Scientist: This site mixes aromatic and aliphatic side chains on a sheet with acidic groups in and around it, so a binder has to cover greasy surface while accommodating charge. The target is a VOC family protein from Parvularcula, possibly just one domain of it.

Target sequence: MARIVGLGGVFYKADDPQGRKAWYEKHLGLHPGDGYAGVEMRWRRPDDPDHQEMSLVSFFDQDTTYLGDAGHPFMLNFVCEGIEGYREKLIADGIEVSDIVDEGYGKFAWFTDPGGVKIEIWEPAQAMPDLPAKG

Starting design, a 92-residue helical minibinder: MDFKNMTPEEIIAYAKENFEEAKKEFAEVKSMSKEDRKEARREVRRRLFGLKRLLEELKEEHPDSPTVKEIDELLREVNGLHFNLFQMHREQ

The two are predicted to dock like this:
């Protein structure tokens, strides 16, 4: 069934993306992303507790164009199951949605909320690897 | 590499070694400047795509094998590294 599963991330513009990552890691204890400027949070679905899901807070250079044209300093990402069907549902609701892009590790589509905030939905090809237990 | 003469276990062992190489290459990419790492990142991406294809084909050919769980675990790790590599790219 096509659905939104949960928040996949919040992507921000930052003056110093690596420094901001370090601030979140230090003060909020969030797990640092490997090789990119972001921090990760893990959670489990109520109906699939055997796998970890992941949400990001990810930091982008001030001059990025990835966050859209409306001047918002952030965008949202939601994790989706059945992205093809969900895209069709959004279109039937009257929302203009991009074509689906398949990056191999996951599929993506984009649209804009009524306030101009860019929204990315994505469906991973595989569940993300679990973080080790903290002990 | 000619995989048709290899057992599923031999192919998995090859894939694991290849994935260890991908992790070493990713570590090298992380140490490069943004200007210098574009081609190295593409090489890692090609390796990961090849691994994914190899493992998926192996699972398709042996869907009832006890090795399917091991294949799935490795696929998750491959996709995780691919995800990290893509995050690095899109932050430009």
């Amino acid at each position: 069934m096509a659905r939104i599963v949960g928040l996949g991330g919040v992507f921000y513009k930052a003056d110093d993306p690596q420094g901001r990552k370090a601030w979140y890691e230090k003060h909020l204890g969030l797990h640092p992303g490997d090789g990119y400027a972001g921090v990760e949070m893990r959670w489990r679905r109520p109906d699939d507790p055997d796998h970890q899901e992941m949400s990001l807070v990810s930091f982008f250079d001030q001059d990025t164009t990835y966050l859209g044209d409306a001047g918002h300093p952030f965008m949202l990402n939601f994790v989706c199951e059945g992205i093809e069907g969900y895209r069709e549902k959004l279109i039937a609701d009257g929302i203009e949605v991009s074509d689906i892009v398949d990056e191999g590790y996951g599929k993506f589509a984009w649209f804009t909320d009524p306030g101009g905030v860019k929204i990315e939905i994505w469906e991973p090809a595989q569940a993300m690897p679990d973080l080790p237990a903290k002990g | 590499m000619d995989f048709k003469n290899m057992t599923p276990e031999e192919i998995i062992a090859y894939a694991k070694e290849n994935f260890e190489e991908a992790k070493k290459e990713f570590a090298e990419v992380k140490s490069m400047s943004k200007e210098d790492r574009k081609e190295a990142r593409r090489e890692v991406r090609r390796r990961l795509f090849g691994l994914k294809r190899l493992l998926e084909e192996l699972k398709e050919e042996h869907p009832d094998s006890p090795t399917v769980k091991e294949i799935d675990e490795l696929l998750r790790e491959v996709n995780g590294l691919h995800f990290n590599l893509f995050q690095m790219h899109r932050e430009q």

Colleague: The structures and binding outcomes here are all computed, with no measured affinities behind them. Each design is compared with the template, the best design so far.

Scientist: Is Glu73Ala predicted to be deleterious to binding?

Colleague: No, it is predicted to be neutral. Neither side chain at this position in the binder's third helix makes steady contact with the target. The template keeps Glu73.

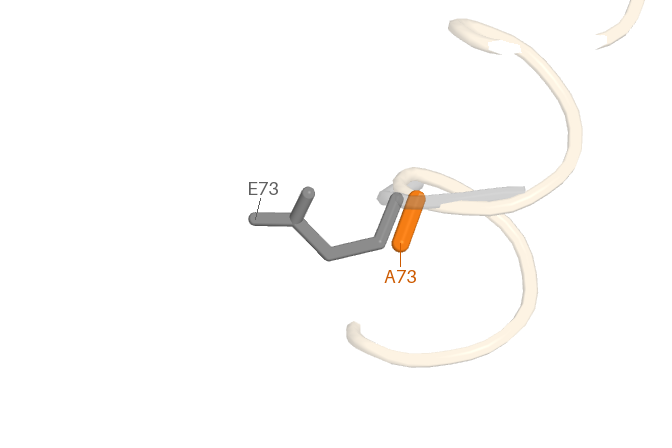
Glu73Ala has no target residue near enough to draw; close-ups show the old side chain in gray, the new in orange and target residues in blue. Here and below, any dashes link polar atoms that lie close in one sampled model; the discussion ignores those that don't recur across predictions.

Scientist: What is the expected consequence of Phe26Gln?

Colleague: Decline, and a large one. Phe26, in the first helix, rests against the target's Asp34, while the glutamine design cannot be placed reliably on the target. That contact alone hardly explains the loss; perhaps the ring also supports the binder's fold. Phe26 stays.

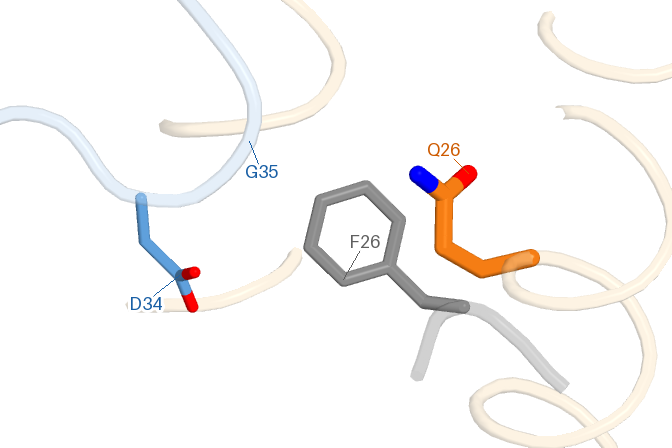
Phe26Gln, with the target's Asp34 and Gly35.

Scientist: Which way does modelled binding move with Asn79Leu?

Colleague: Neither way. In the third helix, leucine meets the target's Tyr105 and Gln126 just as asparagine does, while the binder's Phe83 loses touch with the target's Leu56. We keep Asn79.

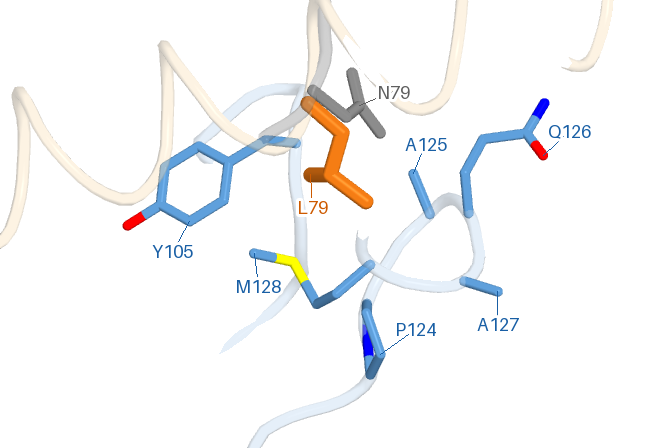
Asn79Leu, with the target's Tyr105 and Pro124 through Met128.

Scientist: Does Arg90Lys raise predicted binding?

Colleague: It does, and this becomes the template. Near the end of the third helix, lysine retains arginine's salt bridge to the target's Glu120 and its contacts with Phe60 and Tyr66, but gives up the Phe11 contact and the hydrogen bond to Tyr66. The binder's Gln87 gains a hydrogen bond to the target's Ser58. A slimmer cation may fit more easily among these rings.

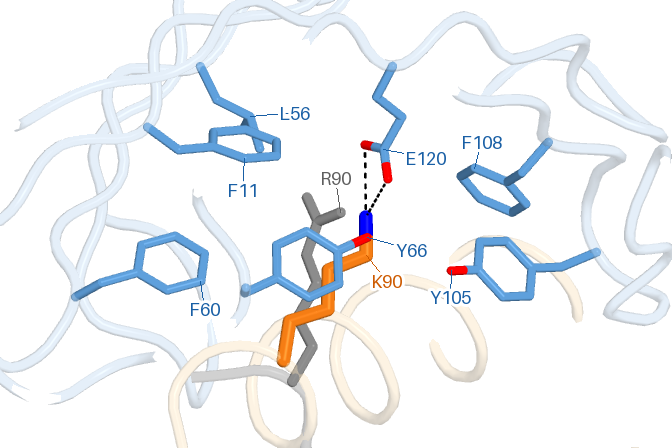
Arg90Lys, with target residues including Phe11, Phe60, Tyr66 and Glu120.

Scientist: Next door, is Glu91Gln expected to harm binding?

Colleague: No, the prediction is favorable, and Gln91 joins the template. Glutamate touches the target's Tyr36, Ala37 and Phe60, and hydrogen bonds to Ser58 and the Ala37 backbone. Glutamine lets go of Tyr36 and Ser58 but adds a hydrogen bond to the Phe59 backbone. An amide can donate as well as accept, and shedding a negative charge plausibly suits this acidic site.

Elsewhere, the binder's Phe86 reaches the target's Phe108, while the binder's Arg76, Phe83 and Gln87 lose links to the target's Met128, Tyr36 and Ser58, respectively.

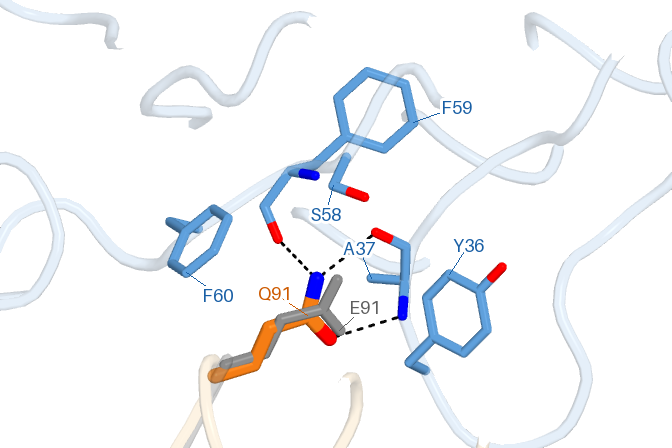
Glu91Gln, with the target's Tyr36, Ala37, Ser58, Phe59 and Phe60.

Scientist: How would you sum up the predicted effect of Phe49Lys?

Colleague: None. Phe49, in the second helix, lies against the target's Glu103 and Gly104. Lysine only grazes Glu103, forming no salt bridge despite the opposite charges. Phe49 remains.

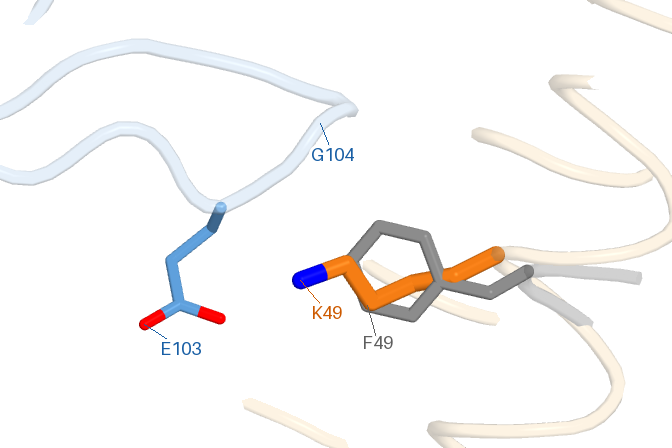
Phe49Lys, with the target's Glu103 and Gly104.

Scientist: In which direction does Glu56Phe/Asn79Phe shift computed binding?

Colleague: There is no real shift, so neither edit is kept. Position 56, in the second helix, has no lasting target contact either way. In this template, Asn79 touches the target's Tyr105 and Met128 and hydrogen bonds to the Ala127 backbone. Phenylalanine trades that bond for broader coverage, including Trp122, Pro124 and Pro129, without evident benefit.

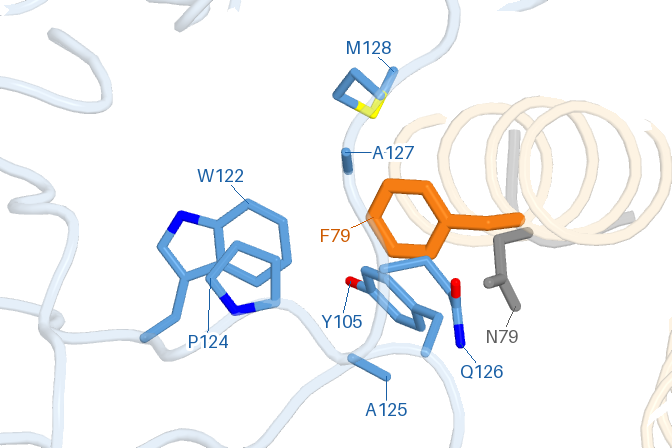
Asn79Phe, with the target's Tyr105, Trp122 and Pro124 through Met128.

Scientist: Does Lys34Asn/Lys90Phe strengthen binding in the model?

Colleague: It doesn't; predicted binding falls sharply, and the template stands. Asn34, in the binder's second helix, loses the salt bridge to the target's Asp61. Phe90 still meets the target's Tyr66, but loses Phe60 and the Glu120 salt bridge. Leaving those acids unpaired is a plausible cause, though the edits' shares cannot be separated.

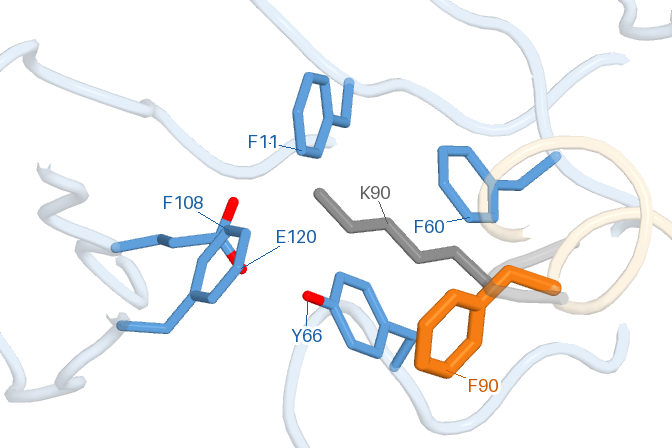
Lys90Phe, with the target's Phe11, Phe60, Tyr66, Phe108 and Glu120.

Scientist: Is Phe49Met predicted to be damaging?

Colleague: No, it comes out neutral and is set aside. Methionine has no steady hold on the target's Glu103 or Gly104. Together with the lysine result, this suggests that the ring's contacts there contribute little.

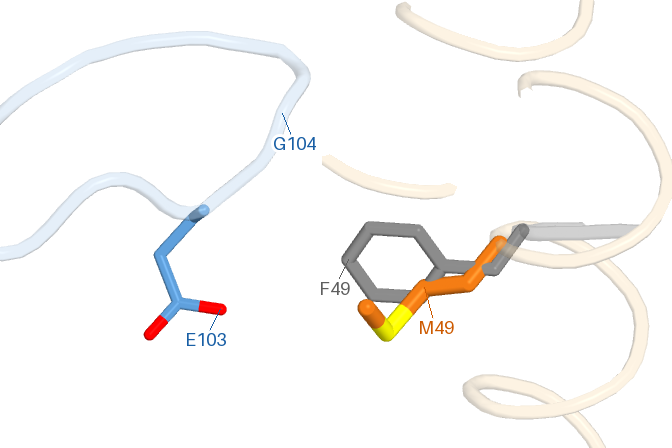
Phe49Met, with the target's Glu103 and Gly104.

Scientist: Briefly, what change is expected from Asn79His?

Colleague: None to speak of. Histidine replaces the hydrogen bond to the target's Ala127 backbone with bonds to the Tyr105 and Gln126 backbones, and also touches Trp122 and Met128. The exchange appears about even, so Asn79 stays.

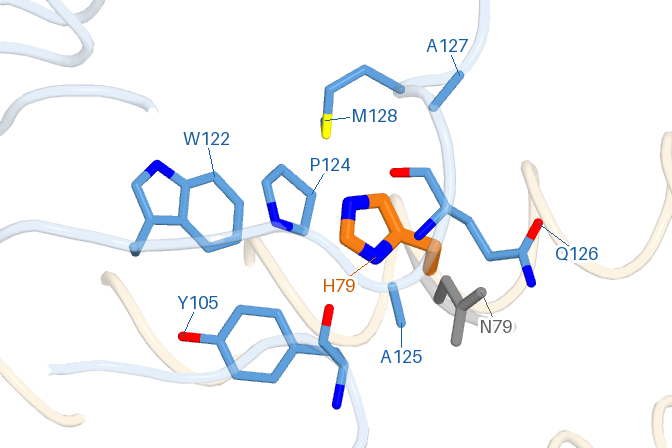
Asn79His, with the target's Tyr105, Trp122 and Pro124 through Met128.

Scientist: Does predicted binding go up or down with Asn79Tyr?

Colleague: It stays level, and the template is unchanged. Tyrosine sits against the target's Tyr105, Ala125 and Gln126 without asparagine's backbone bond, and the binder's Lys52 loses its hydrogen bond to the target's Gly104 backbone. Position 79 seems to accept varied side chains, perhaps because the neighboring loop can adjust.

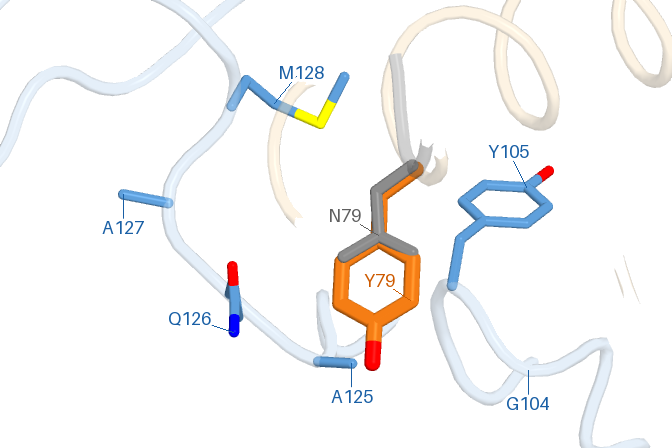
Asn79Tyr, with the target's Gly104, Tyr105 and Ala125 through Met128.

Scientist: Does Glu77Tyr improve computed binding?

Colleague: It doesn't; the prediction is flat. Glu77, in the third helix, just brushes the target's Pro129. Tyrosine settles against it, and the binder's Arg76 gains hydrogen bonds to the target's Ala127 and Met128 backbones. Extra contact along this loop again seems to buy little, and Glu77 stays.

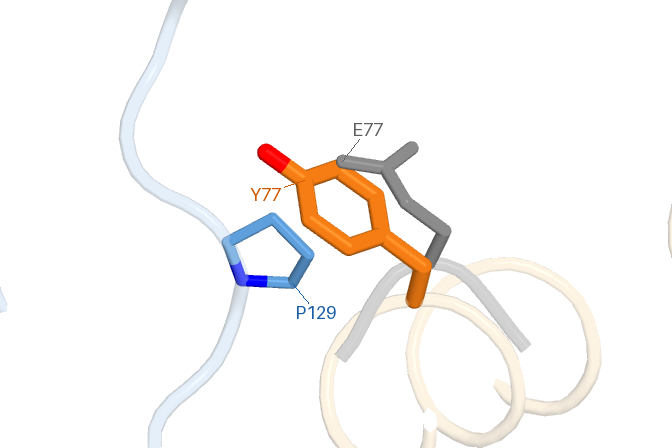
Glu77Tyr, with the target's Pro129.

Scientist: Is Lys30Gly/Lys90Tyr expected to be deleterious?

Colleague: Yes, severely so in the prediction, and both lysines stay. Gly30 loses the salt bridge to the target's Asp34 and the contact with Gly35, and glycine may also loosen the first helix. Tyr90 keeps only the target's Tyr66, leaving Phe60 and Glu120. Other contacts reshuffle, with the binder's Gln87 regaining the target's Ser58 and its Phe86 leaving the target's Phe108. Both designs with a ring at 90 fare badly, which points to the Glu120 salt bridge, but each carries another edit.

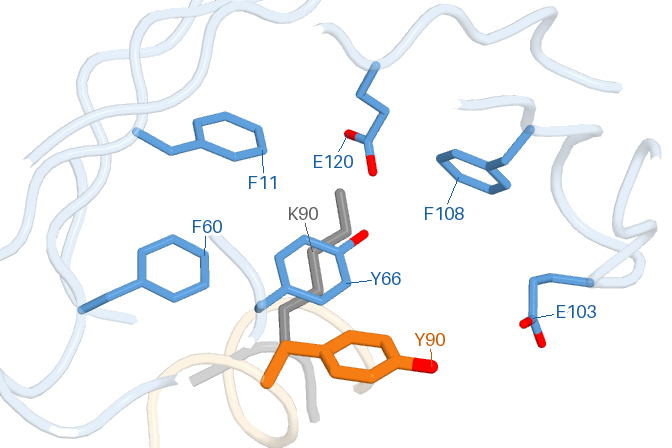
Lys90Tyr, with target residues including Phe60, Tyr66 and Glu120.

Scientist: A verdict on the modelled consequence of Asp64Gly/Phe83His?

Colleague: Improvement, so both enter the template. Position 64, in a binder loop, makes no steady target contact before or after. In the third helix, His83 keeps phenylalanine's contacts with the target's Met54, Leu56 and Tyr105 but releases Trp122 and Met128. The binder's His82 gains contact and a hydrogen bond with the target's Glu103. A smaller, more polar ring may seat the helix better, or glycine may relax the loop; neither edit can be credited alone.

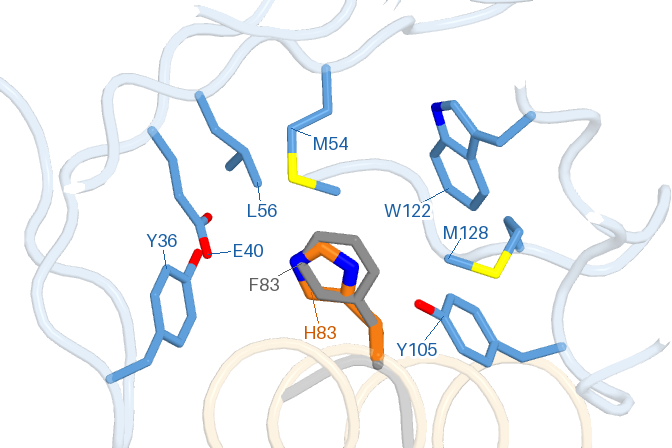
Phe83His, with target residues including Met54, Leu56, Tyr105, Trp122 and Met128.

Scientist: What direction does predicted binding take with Phe86Leu?

Colleague: Downward, so Phe86 stays. In the third helix, its ring spans the target's Glu103, Tyr105 and Phe108, whereas leucine misses Tyr105. The binder's His82 also loses its hydrogen bond to the target's Glu103, and the binder's Phe49 comes away from that loop. The broad ring probably helps hold this patch together.

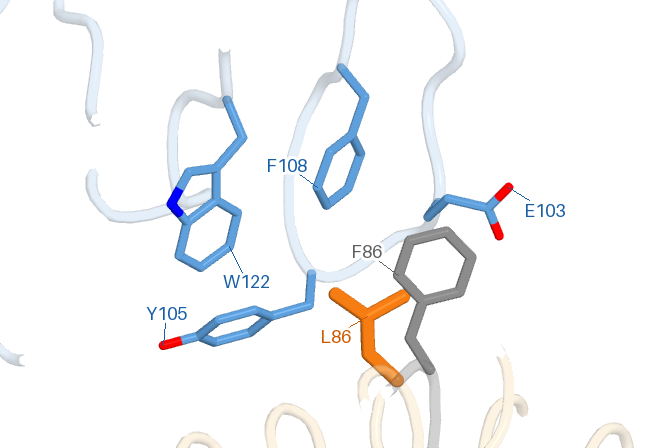
Phe86Leu, with the target's Glu103, Tyr105, Phe108 and Trp122.

Scientist: Is Lys30Val expected to raise binding?

Colleague: No, predicted binding holds steady, and Lys30 remains. Valine keeps the contact with the target's Gly35 but loses the Asp34 salt bridge, which therefore looks dispensable. That strengthens the suspicion about Tyr90 in the earlier pair, although glycine could do harm that valine does not.

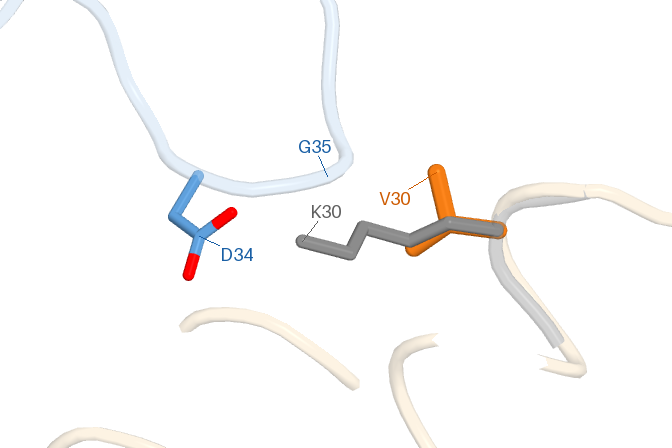
Lys30Val, with the target's Asp34 and Gly35.

Scientist: Which design is best overall?

Colleague: The one carrying Asp64Gly/Phe83His/Arg90Lys/Glu91Gln. It is predicted to bind far better than the start, with a confidently modelled interface.

Its sequence: MDFKNMTPEEIIAYAKENFEEAKKEFAEVKSMSKEDRKEARREVRRRLFGLKRLLEELKEEHPGSPTVKEIDELLREVNGLHHNLFQMHKQQ

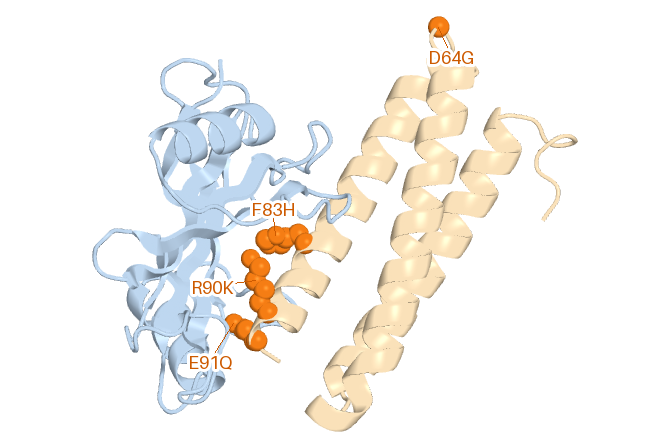
The final complex, with the target in pale blue, the binder in pale orange and side chains that differ from the start as orange spheres.

Scientist: So what does this target want from a binder?

Colleague: The predictions favor an interface carried mainly by the third helix: lysine at 90 pairing with the target's Glu120, a neutral amide at 91 bonding to its Ala37 and Phe59 backbones, and an aromatic ring at 86 against its Tyr105 and Phe108. Histidine at 83, over the target's Met54 and Leu56, is favored in company with glycine at 64. In the first helix, the binder's Phe26 appears important.

Binder positions 49, 73, 77 and 79 tolerate the substitutions tried, as 30 does valine, and more contact with the target's Pro124 to Pro129 stretch brings no predicted gain. The predictions argue against glutamine at 26, leucine at 86 and a return to glutamate at 91. They also caution against aromatic rings at 90, at least when the binder's Lys30 or Lys34 is lost as well.